The surface this antibody covers is a patch of short helices and loops on the dinitrogenase iron-molybdenum cofactor biosynthesis protein of a Spirochaetota bacterium. A glycine and a proline lie at its center, with several lysines and an arginine around them. Every structure and binding effect described here is computed, and none has been measured.

The target sequence: MNQQRNGLILAIATDDEKHFIKRHFGDARSYLIYQIDESGWKFLKKVKNNSEEEKMHADPVKARSISEILKEEGVQVLASKVFGPNIKRMIKKFACILVHEETIELGLDNLKLNYSVILERWKQGSERKPLKV

The starting antibody Fv: VH: EVQLVQSGAEVKKPGSSVKVSCKASGYTYSFLAIHWVRQAPGQSLEWIGYIVLYSDETDYNQKFKNRATLTVDNPTNTAYMELSSLRSEDTAFYYCVNDDDHLRYWGQGTLVTVSS VL: DIQLTQSPSTLSASVGDRVTITCRASESLYDDGDELLTWFQQKPGKAPKLLMYAASNLASGVPSRFSGSGSGTEFTLTISSLQPDDFATYYCQQDLSDYFSFGQGTKVEVK

The two are predicted to dock like this:
Amino acid sequence: MNQQRNGLILAIATDDEKHFIKRHFGDARSYLIYQIDESGWKFLKKVKNNSEEEKMHADPVKARSISEILKEEGVQVLASKVFGPNIKRMIKKFACILVHEETIELGLDNLKLNYSVILERWKQGSERKPLKV
Amino acid sequence: EVQLVQSGAEVKKPGSSVKVSCKASGYTYSFLAIHWVRQAPGQSLEWIGYIVLYSDETDYNQKFKNRATLTVDNPTNTAYMELSSLRSEDTAFYYCVNDDDHLRYWGQGTLVTVSS
Amino acid sequence: DIQLTQSPSTLSASVGDRVTITCRASESLYDDGDELLTWFQQKPGKAPKLLMYAASNLASGVPSRFSGSGSGTEFTLTISSLQPDDFATYYCQQDLSDYFSFGQGTKVEVK
Repeated sequence: MNQQRNGLILAIATDDEKHFIKRHFGDARSYLIYQIDESGWKFLKKVKNNSEEEKMHADPVKARSISEILKEEGVQVLASKVFGPNIKRMIKKFACILVHEETIELGLDNLKLNYSVILERWKQGSERKPLKV
Repeated sequence: EVQLVQSGAEVKKPGSSVKVSCKASGYTYSFLAIHWVRQAPGQSLEWIGYIVLYSDETDYNQKFKNRATLTVDNPTNTAYMELSSLRSEDTAFYYCVNDDDHLRYWGQGTLVTVSS
Repeated sequence: DIQLTQSPSTLSASVGDRVTITCRASESLYDDGDELLTWFQQKPGKAPKLLMYAASNLASGVPSRFSGSGSGTEFTLTISSLQPDDFATYYCQQDLSDYFSFGQGTKVEVK
């Protein structure tokens, strides 16, 4: 198997950098980007949610969604307690992982433990389904 | 070829509750969410709420949030909508609708009539 | 909440007419290259049926005389040459949010 094992790039929606939001993934104040594999995770960067500024753009057709912004950052995986029905569009671009932990740190621990199944879900491409871990 | 089949018409008294079922038949259980929508005779469509199949997450139109309960029984592929404290103005056709990509399959509708 | 307003509310037309129905949203329905406006057709006594999605894409089995256009907050549904089967009520629905919002409907009836 010629598979490259570089880990996965993961985004977590948050308002306070400590907890998963309990709202629509796209409504968070910010997104924390991590690299994750079976052995651990590494914080990469924080992306602010600029959707209000994007909506003020004079040409709404040119506004970038949070999905486009995260995809440009190389994100492959989204982890959240809540996705809502809009997950139908997100699963075409990302592996969407439902977590039950309240804190990001505990959620990252669980995501690490489930790395191999998350990787397989990512590999399924546009026909993938959400994964609950 | 996916079909949503709803339970039959109901006649209810004011103050009681109704529970409408919506069973999916056909291929895959690819429904990501089931929405419930009602339509009083001769009126427009009114959204009630949704349930997300994988997480059991629900949300409701504020008008209904204290009276409606949405559930799903994944082993039977059946969604349920319960509406309590019925009033005459709740007389309507009640529909289940899937929300999967661009697909929108509607159940055949269930007439709920609320009368003395 | 996203509100949708259709015009006209009722439209009288004859077979062969070109029919245009407008849907206006209270905010932009654009997301990631898509205009997230859905059209349904409903005939008396029946459930609504998917007609168009993402503003301009025909649902499976829908005749090519139906077309959709628009962007941002303004959308149209056009029937190029009305057929007897097209007398129905048409609803727009926004697909941007988690909830459904519907226009109030446009009834197309025989002149």

Binder residues carry HC or LC for the heavy or light chain, and residues without a prefix belong to the target. Numbering runs sequentially along each chain and follows no antibody scheme. Each mutant is built on the current lead, initially the starting design, and compared with it.

The first mutant, HC E57V + LC D32G + LC L96Q, is a large predicted regression. Valine at HC 57 still touches Val82 but cannot hydrogen-bond to the Gly84 backbone as the glutamate does. Glycine at LC 32 gives up a salt bridge to Lys93, and LC 96 loses its backbone hydrogen bonds to Asn86 and Arg89. Three loops lose polar contacts together, so the blame cannot be assigned to one.

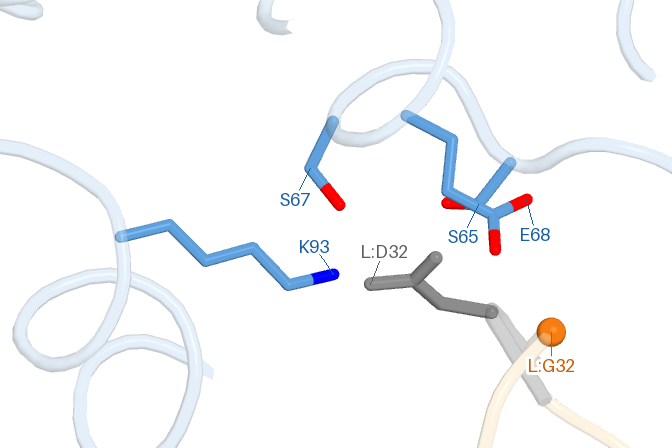
LC D32G near Glu68 and Lys93, with the old side chain in gray, the new one in orange and target residues in blue. Dashes in these pictures mark polar contacts in a single prediction; the text counts only contacts that most of the models share.

After HC H35N + LC E27N + LC D31Y + LC L36Y, predicted binding deteriorates sharply. In the lead, LC Asp31 pairs with Arg89 and LC Leu36 rests against the same arginine. Two tyrosines may crowd that spot while removing a charge partner, but the mutant has no reliable modelled pose to check this against.

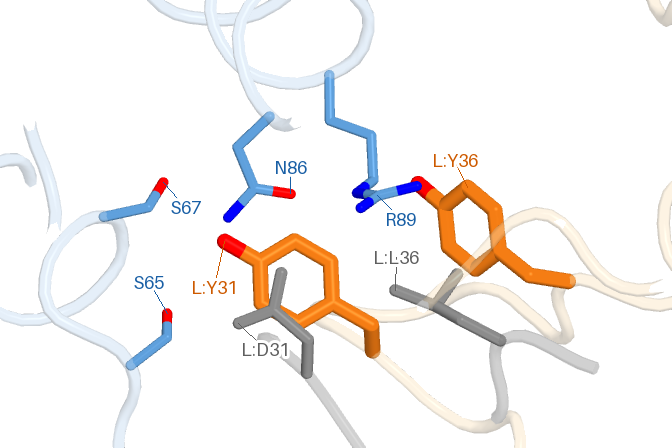
LC D31Y and LC L36Y beside Ser65, Ser67, Asn86 and Arg89.

The HC D101L + HC L103T + HC R104N + LC D98N mutant is expected to bind on par with the current lead, which stays. In CDR-H3, a salt bridge to Lys92 becomes a packing contact, while the positive charge of HC Arg104 disappears from beside Lys88. A lost attraction and a relieved repulsion may cancel. LC Asn98 keeps the hydrogen bond to the Asn86 backbone and adds one to His24.

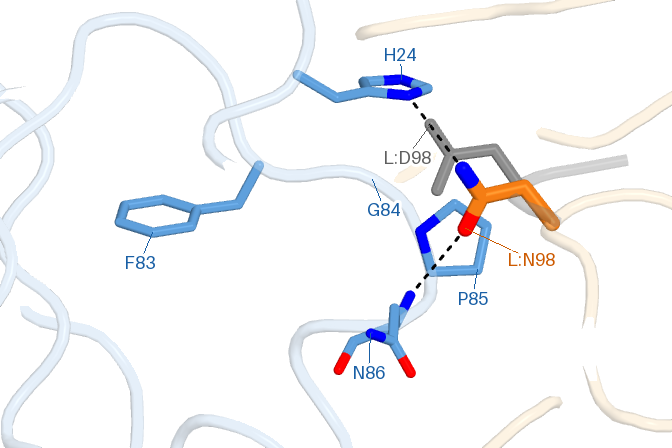
LC D98N among His24, Gly84, Pro85 and Asn86.

Against the current lead, HC F31E + HC V52L + HC E57Q + LC L96Y wins on predicted binding, and all four mutations carry forward. HC Gln57 stays against Val82, with its hydrogen bond moving from the backbone of Gly84 to that of Lys81. An amide can both donate and accept hydrogen bonds, which may suit this exposed backbone. HC Leu52 touches Gly84, LC Tyr96 keeps a backbone bond to Asn86, and HC Glu31 has no stable partner. The contacts single out no one cause.

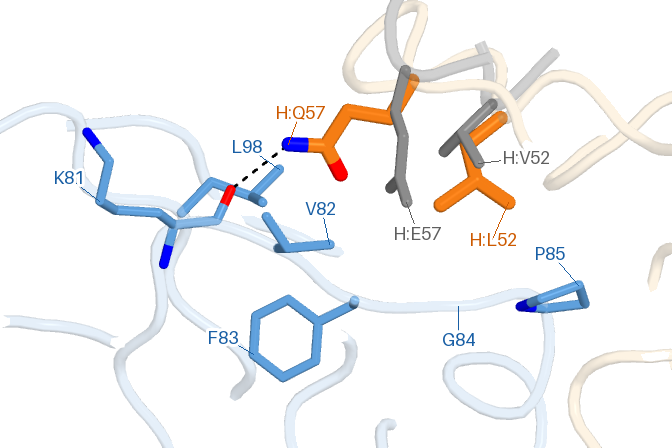
HC E57Q and HC V52L along the target stretch from Lys81 to Pro85.

Should LC D32H + LC D95Q + LC S97D be adopted, the target is predicted to be held far more weakly. LC Asp95, in CDR-L3, forms salt bridges with both Lys88 and Arg89, where glutamine offers only hydrogen bonds. Histidine at LC 32 still touches Lys93 but loses the salt bridge. The new LC Asp97 only grazes Asn86, which suggests that an acid needs a well-placed partner to make up for such losses.

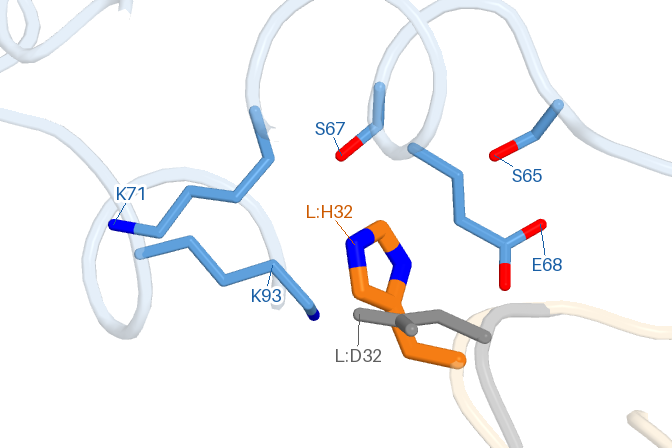
LC D32H with Ser67, Glu68, Lys71 and Lys93.

HC D101L on its own is a predicted regression from the current lead. The salt bridge to Lys92 goes, and the leucine settles against Lys88. Nonpolar contact with a lysine seems a poor trade for pairing with its charge. The earlier tie involving this mutation may reflect compensation by its companions.

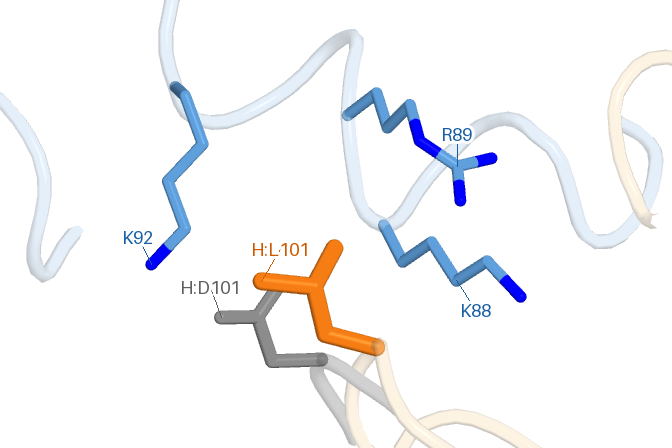
HC D101L near Lys88, Arg89 and Lys92.

With HC Y50H + LC D31E + LC D32Y + LC S97H, modelled binding falls steeply. HC Tyr50 spans His24 and Pro85 and hydrogen-bonds to the former, whereas the smaller histidine keeps only Pro85. LC Glu31 loses the aspartate's hydrogen bond to Ser65. LC Tyr32 finds new packing on Ser67, Asn86, Arg89 and Met90 but abandons Lys93. Neither that packing nor a bond from LC His97 to Asp27 appears to cover the losses.

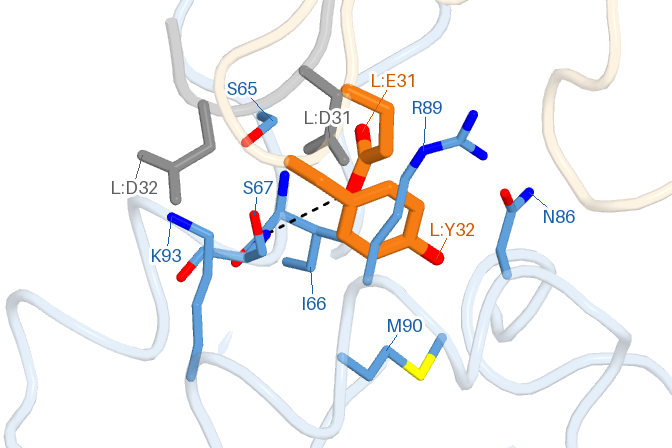
LC D32Y and LC D31E near Ser65, Arg89, Met90 and Lys93, with the old binder laid onto the new pose.

The HC D99Y mutant is expected to bind much more weakly than the current lead. Both residues lie against Lys88 from CDR-H3, but only aspartate makes a salt bridge. As a lone mutation, this is good evidence that Lys88 favors an acidic partner, though the ring's bulk may add to the cost.

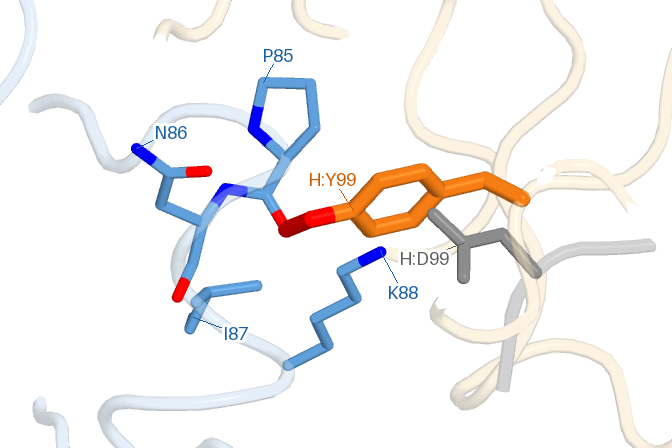
HC D99Y beside Pro85, Asn86, Ile87 and Lys88.

Set against the current lead, HC Y54F comes out ahead in predicted binding and is kept. The tyrosine in CDR-H2 touches Lys129 and Pro130. Without its hydroxyl, the ring nestles among Ile87, Leu98, Pro130 and Lys132, and nearby HC Leu52 gains contact with Phe83. Burying a hydroxyl without a partner is costly, so its removal plausibly lets the ring enter this largely hydrophobic patch.

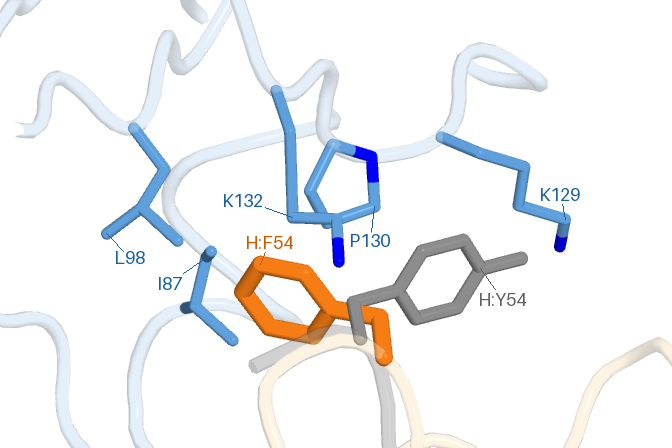
HC Y54F with Ile87, Leu98, Lys129, Pro130 and Lys132.

If LC E27G is adopted, the predicted hold on the target is about equally tight, so the lead is unchanged. Glycine erases both packing and a salt bridge between CDR-L1 and Lys55. That pair apparently contributes little, perhaps because water competes well for both charges.

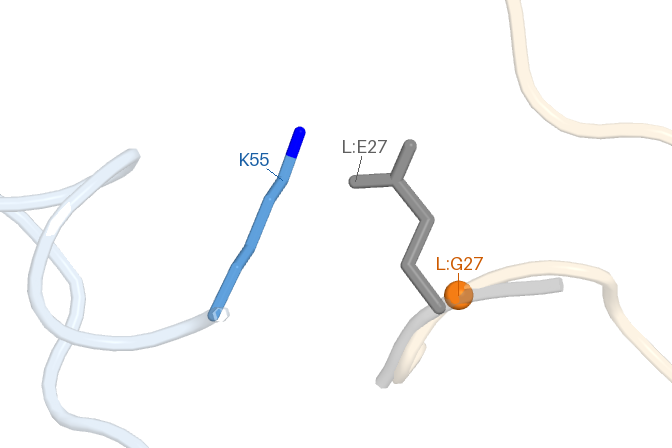
LC E27G opposite Lys55.

HC Y50L + LC Y30F + LC Y96Q is a large step back in computed binding. Leucine at HC 50 retains Pro85 but loses His24 and Gly84, and HC Leu52 comes away from Phe83 and Gly84. LC Phe30 loses the tyrosine's contact with Lys62, while LC 96 only brushes the target before and after. Loosened CDR-H2 packing is a plausible cause, though it is not isolated.

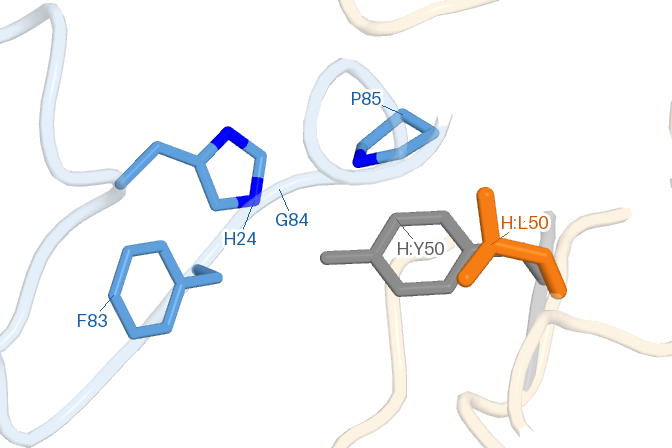
HC Y50L beside His24, Phe83, Gly84 and Pro85.

After LC F100I, predicted binding remains comparable, and the lead keeps its phenylalanine. That CDR-L3 ring touches Pro85, while isoleucine makes no lasting contact. The contact seems dispensable, possibly because HC Tyr50 and others also cover the proline.

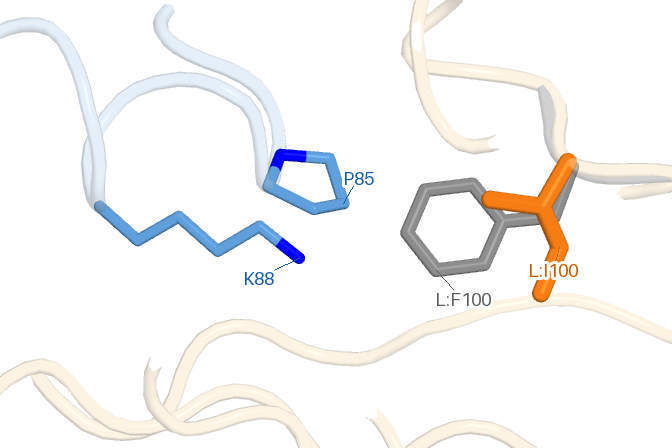
LC F100I near Pro85 and Lys88.

The HC L52D + HC D101Y + LC D32K mutant is expected to bind far more weakly than the current lead. It has no trustworthy pose, so only the old contacts offer clues. A lysine replaces the acid that pairs with Lys71 and Lys93, inviting repulsion, and a charge replaces the leucine lying against Phe83 and Gly84. HC Asp101 has no stable contact in this lead, which makes its part harder to judge.

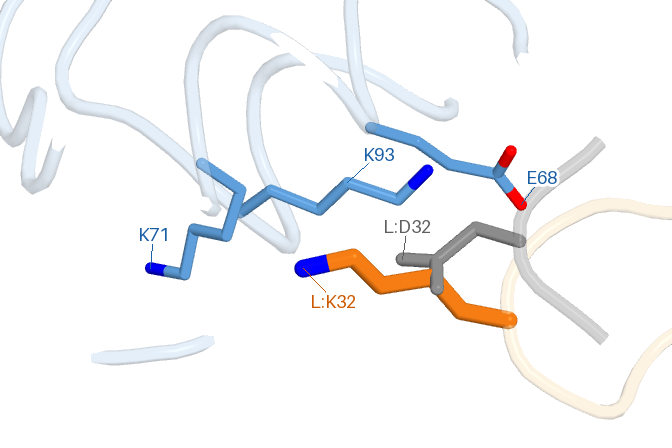
LC D32K with Glu68, Lys71 and Lys93.

Compared with the current lead, HC Y29E + HC L32Q + LC D98N is a predicted win, and all three mutations are kept. HC Glu29 forms a salt bridge with Lys129 where the tyrosine has no steady partner. HC Gln32 lets go of Lys88, but neighboring HC Glu31 now lies against Lys88 and Ile91. LC Asn98 makes the same contacts as the aspartate. The new charge pair in CDR-H1 is the most visible gain, although the credit belongs to the group.

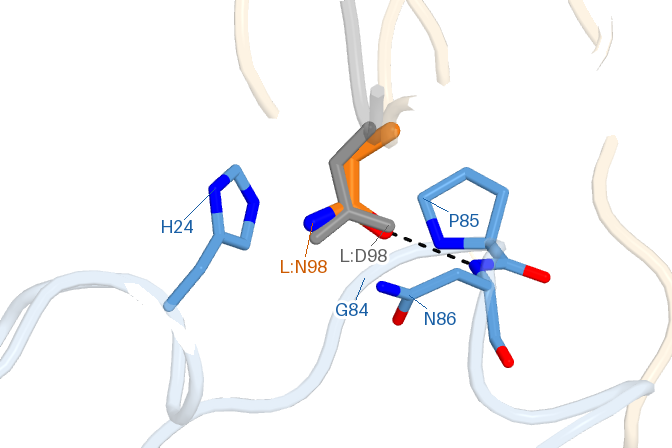
LC D98N against His24, Gly84, Pro85 and Asn86.

Should HC F54W + HC Q57Y + LC Y96V + LC N98D be adopted, the modelled grip is much weaker. Tryptophan sits by Lys129 and Pro130, much as the original tyrosine does, and may be too large for the spot by Ile87 and Leu98. HC Tyr57 loses the bond to Lys81, LC Val96 switches its backbone bond from Arg89 to Asn86, and LC Asp98 lands near the like charge of Asp27. The whole pose shifts, and HC Glu29 parts from Lys129.

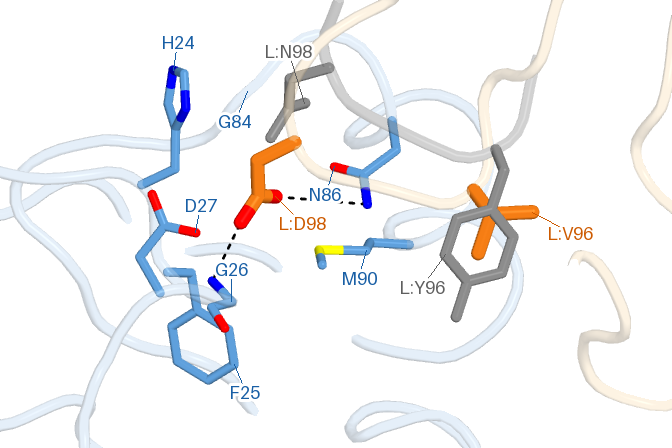
LC N98D and LC Y96V near His24, Gly26, Asp27 and Asn86.

HC D59E + HC D99Q + LC Y96D + LC Y99I is a large predicted regression from the current lead. HC Gln99 bonds to Asn86 instead of pairing with Lys88, and LC Asp95 loses that lysine too. His24 loses its packing and hydrogen bond with LC Tyr99, along with most of its contact with HC 59. New salt bridges from LC Asp96 to Lys55, HC Asp100 to Lys88 and LC Asp34 to Arg89 evidently do not compensate.

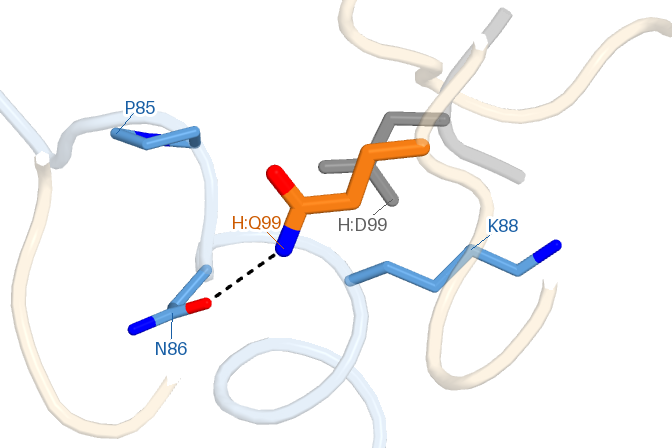
HC D99Q beside Pro85, Asn86 and Lys88.

The best design overall is therefore HC Y29E + HC F31E + HC L32Q + HC V52L + HC Y54F + HC E57Q + LC L96Y + LC D98N. It is predicted to bind far better than the start, and its interface is modelled with confidence.

Its sequence: VH: EVQLVQSGAEVKKPGSSVKVSCKASGYTESEQAIHWVRQAPGQSLEWIGYILLFSDQTDYNQKFKNRATLTVDNPTNTAYMELSSLRSEDTAFYYCVNDDDHLRYWGQGTLVTVSS VL: DIQLTQSPSTLSASVGDRVTITCRASESLYDDGDELLTWFQQKPGKAPKLLMYAASNLASGVPSRFSGSGSGTEFTLTISSLQPDDFATYYCQQDYSNYFSFGQGTKVEVK

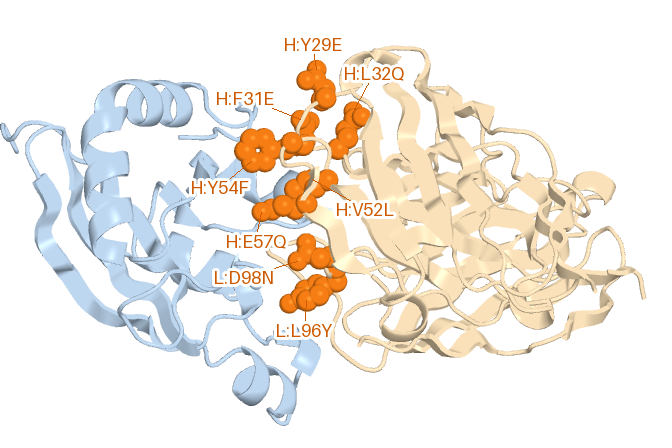
The final complex, with the target in pale blue, the binder in pale orange and side chains that differ from the start as orange spheres.

For this target, the predictions favor acids placed against particular basic residues. The clearest cases are HC Asp99 at Lys88 and, with a smaller effect, HC Asp101 near Lys92. Combined mutants also point to LC Asp95 at Lys88 and Arg89, LC Asp32 at Lys71 and Lys93, and HC Glu29 at Lys129. The salt bridge to Lys55 appears optional.

They also favor a close fit from CDR-H2, best shown by phenylalanine at HC 54 against Ile87, Leu98 and Pro130. With less direct support, they favor leucine at HC 52 by Phe83, tyrosines at HC 50 and LC 99 around His24, and neutral amides at HC 57 and LC 98 that hydrogen-bond to the target's backbone.

They disfavor exchanging the key aspartates for neutral, bulky or positive side chains, even when new contacts appear. Shortening HC Tyr50 also looks risky, as does putting a more polar or larger ring at HC 54.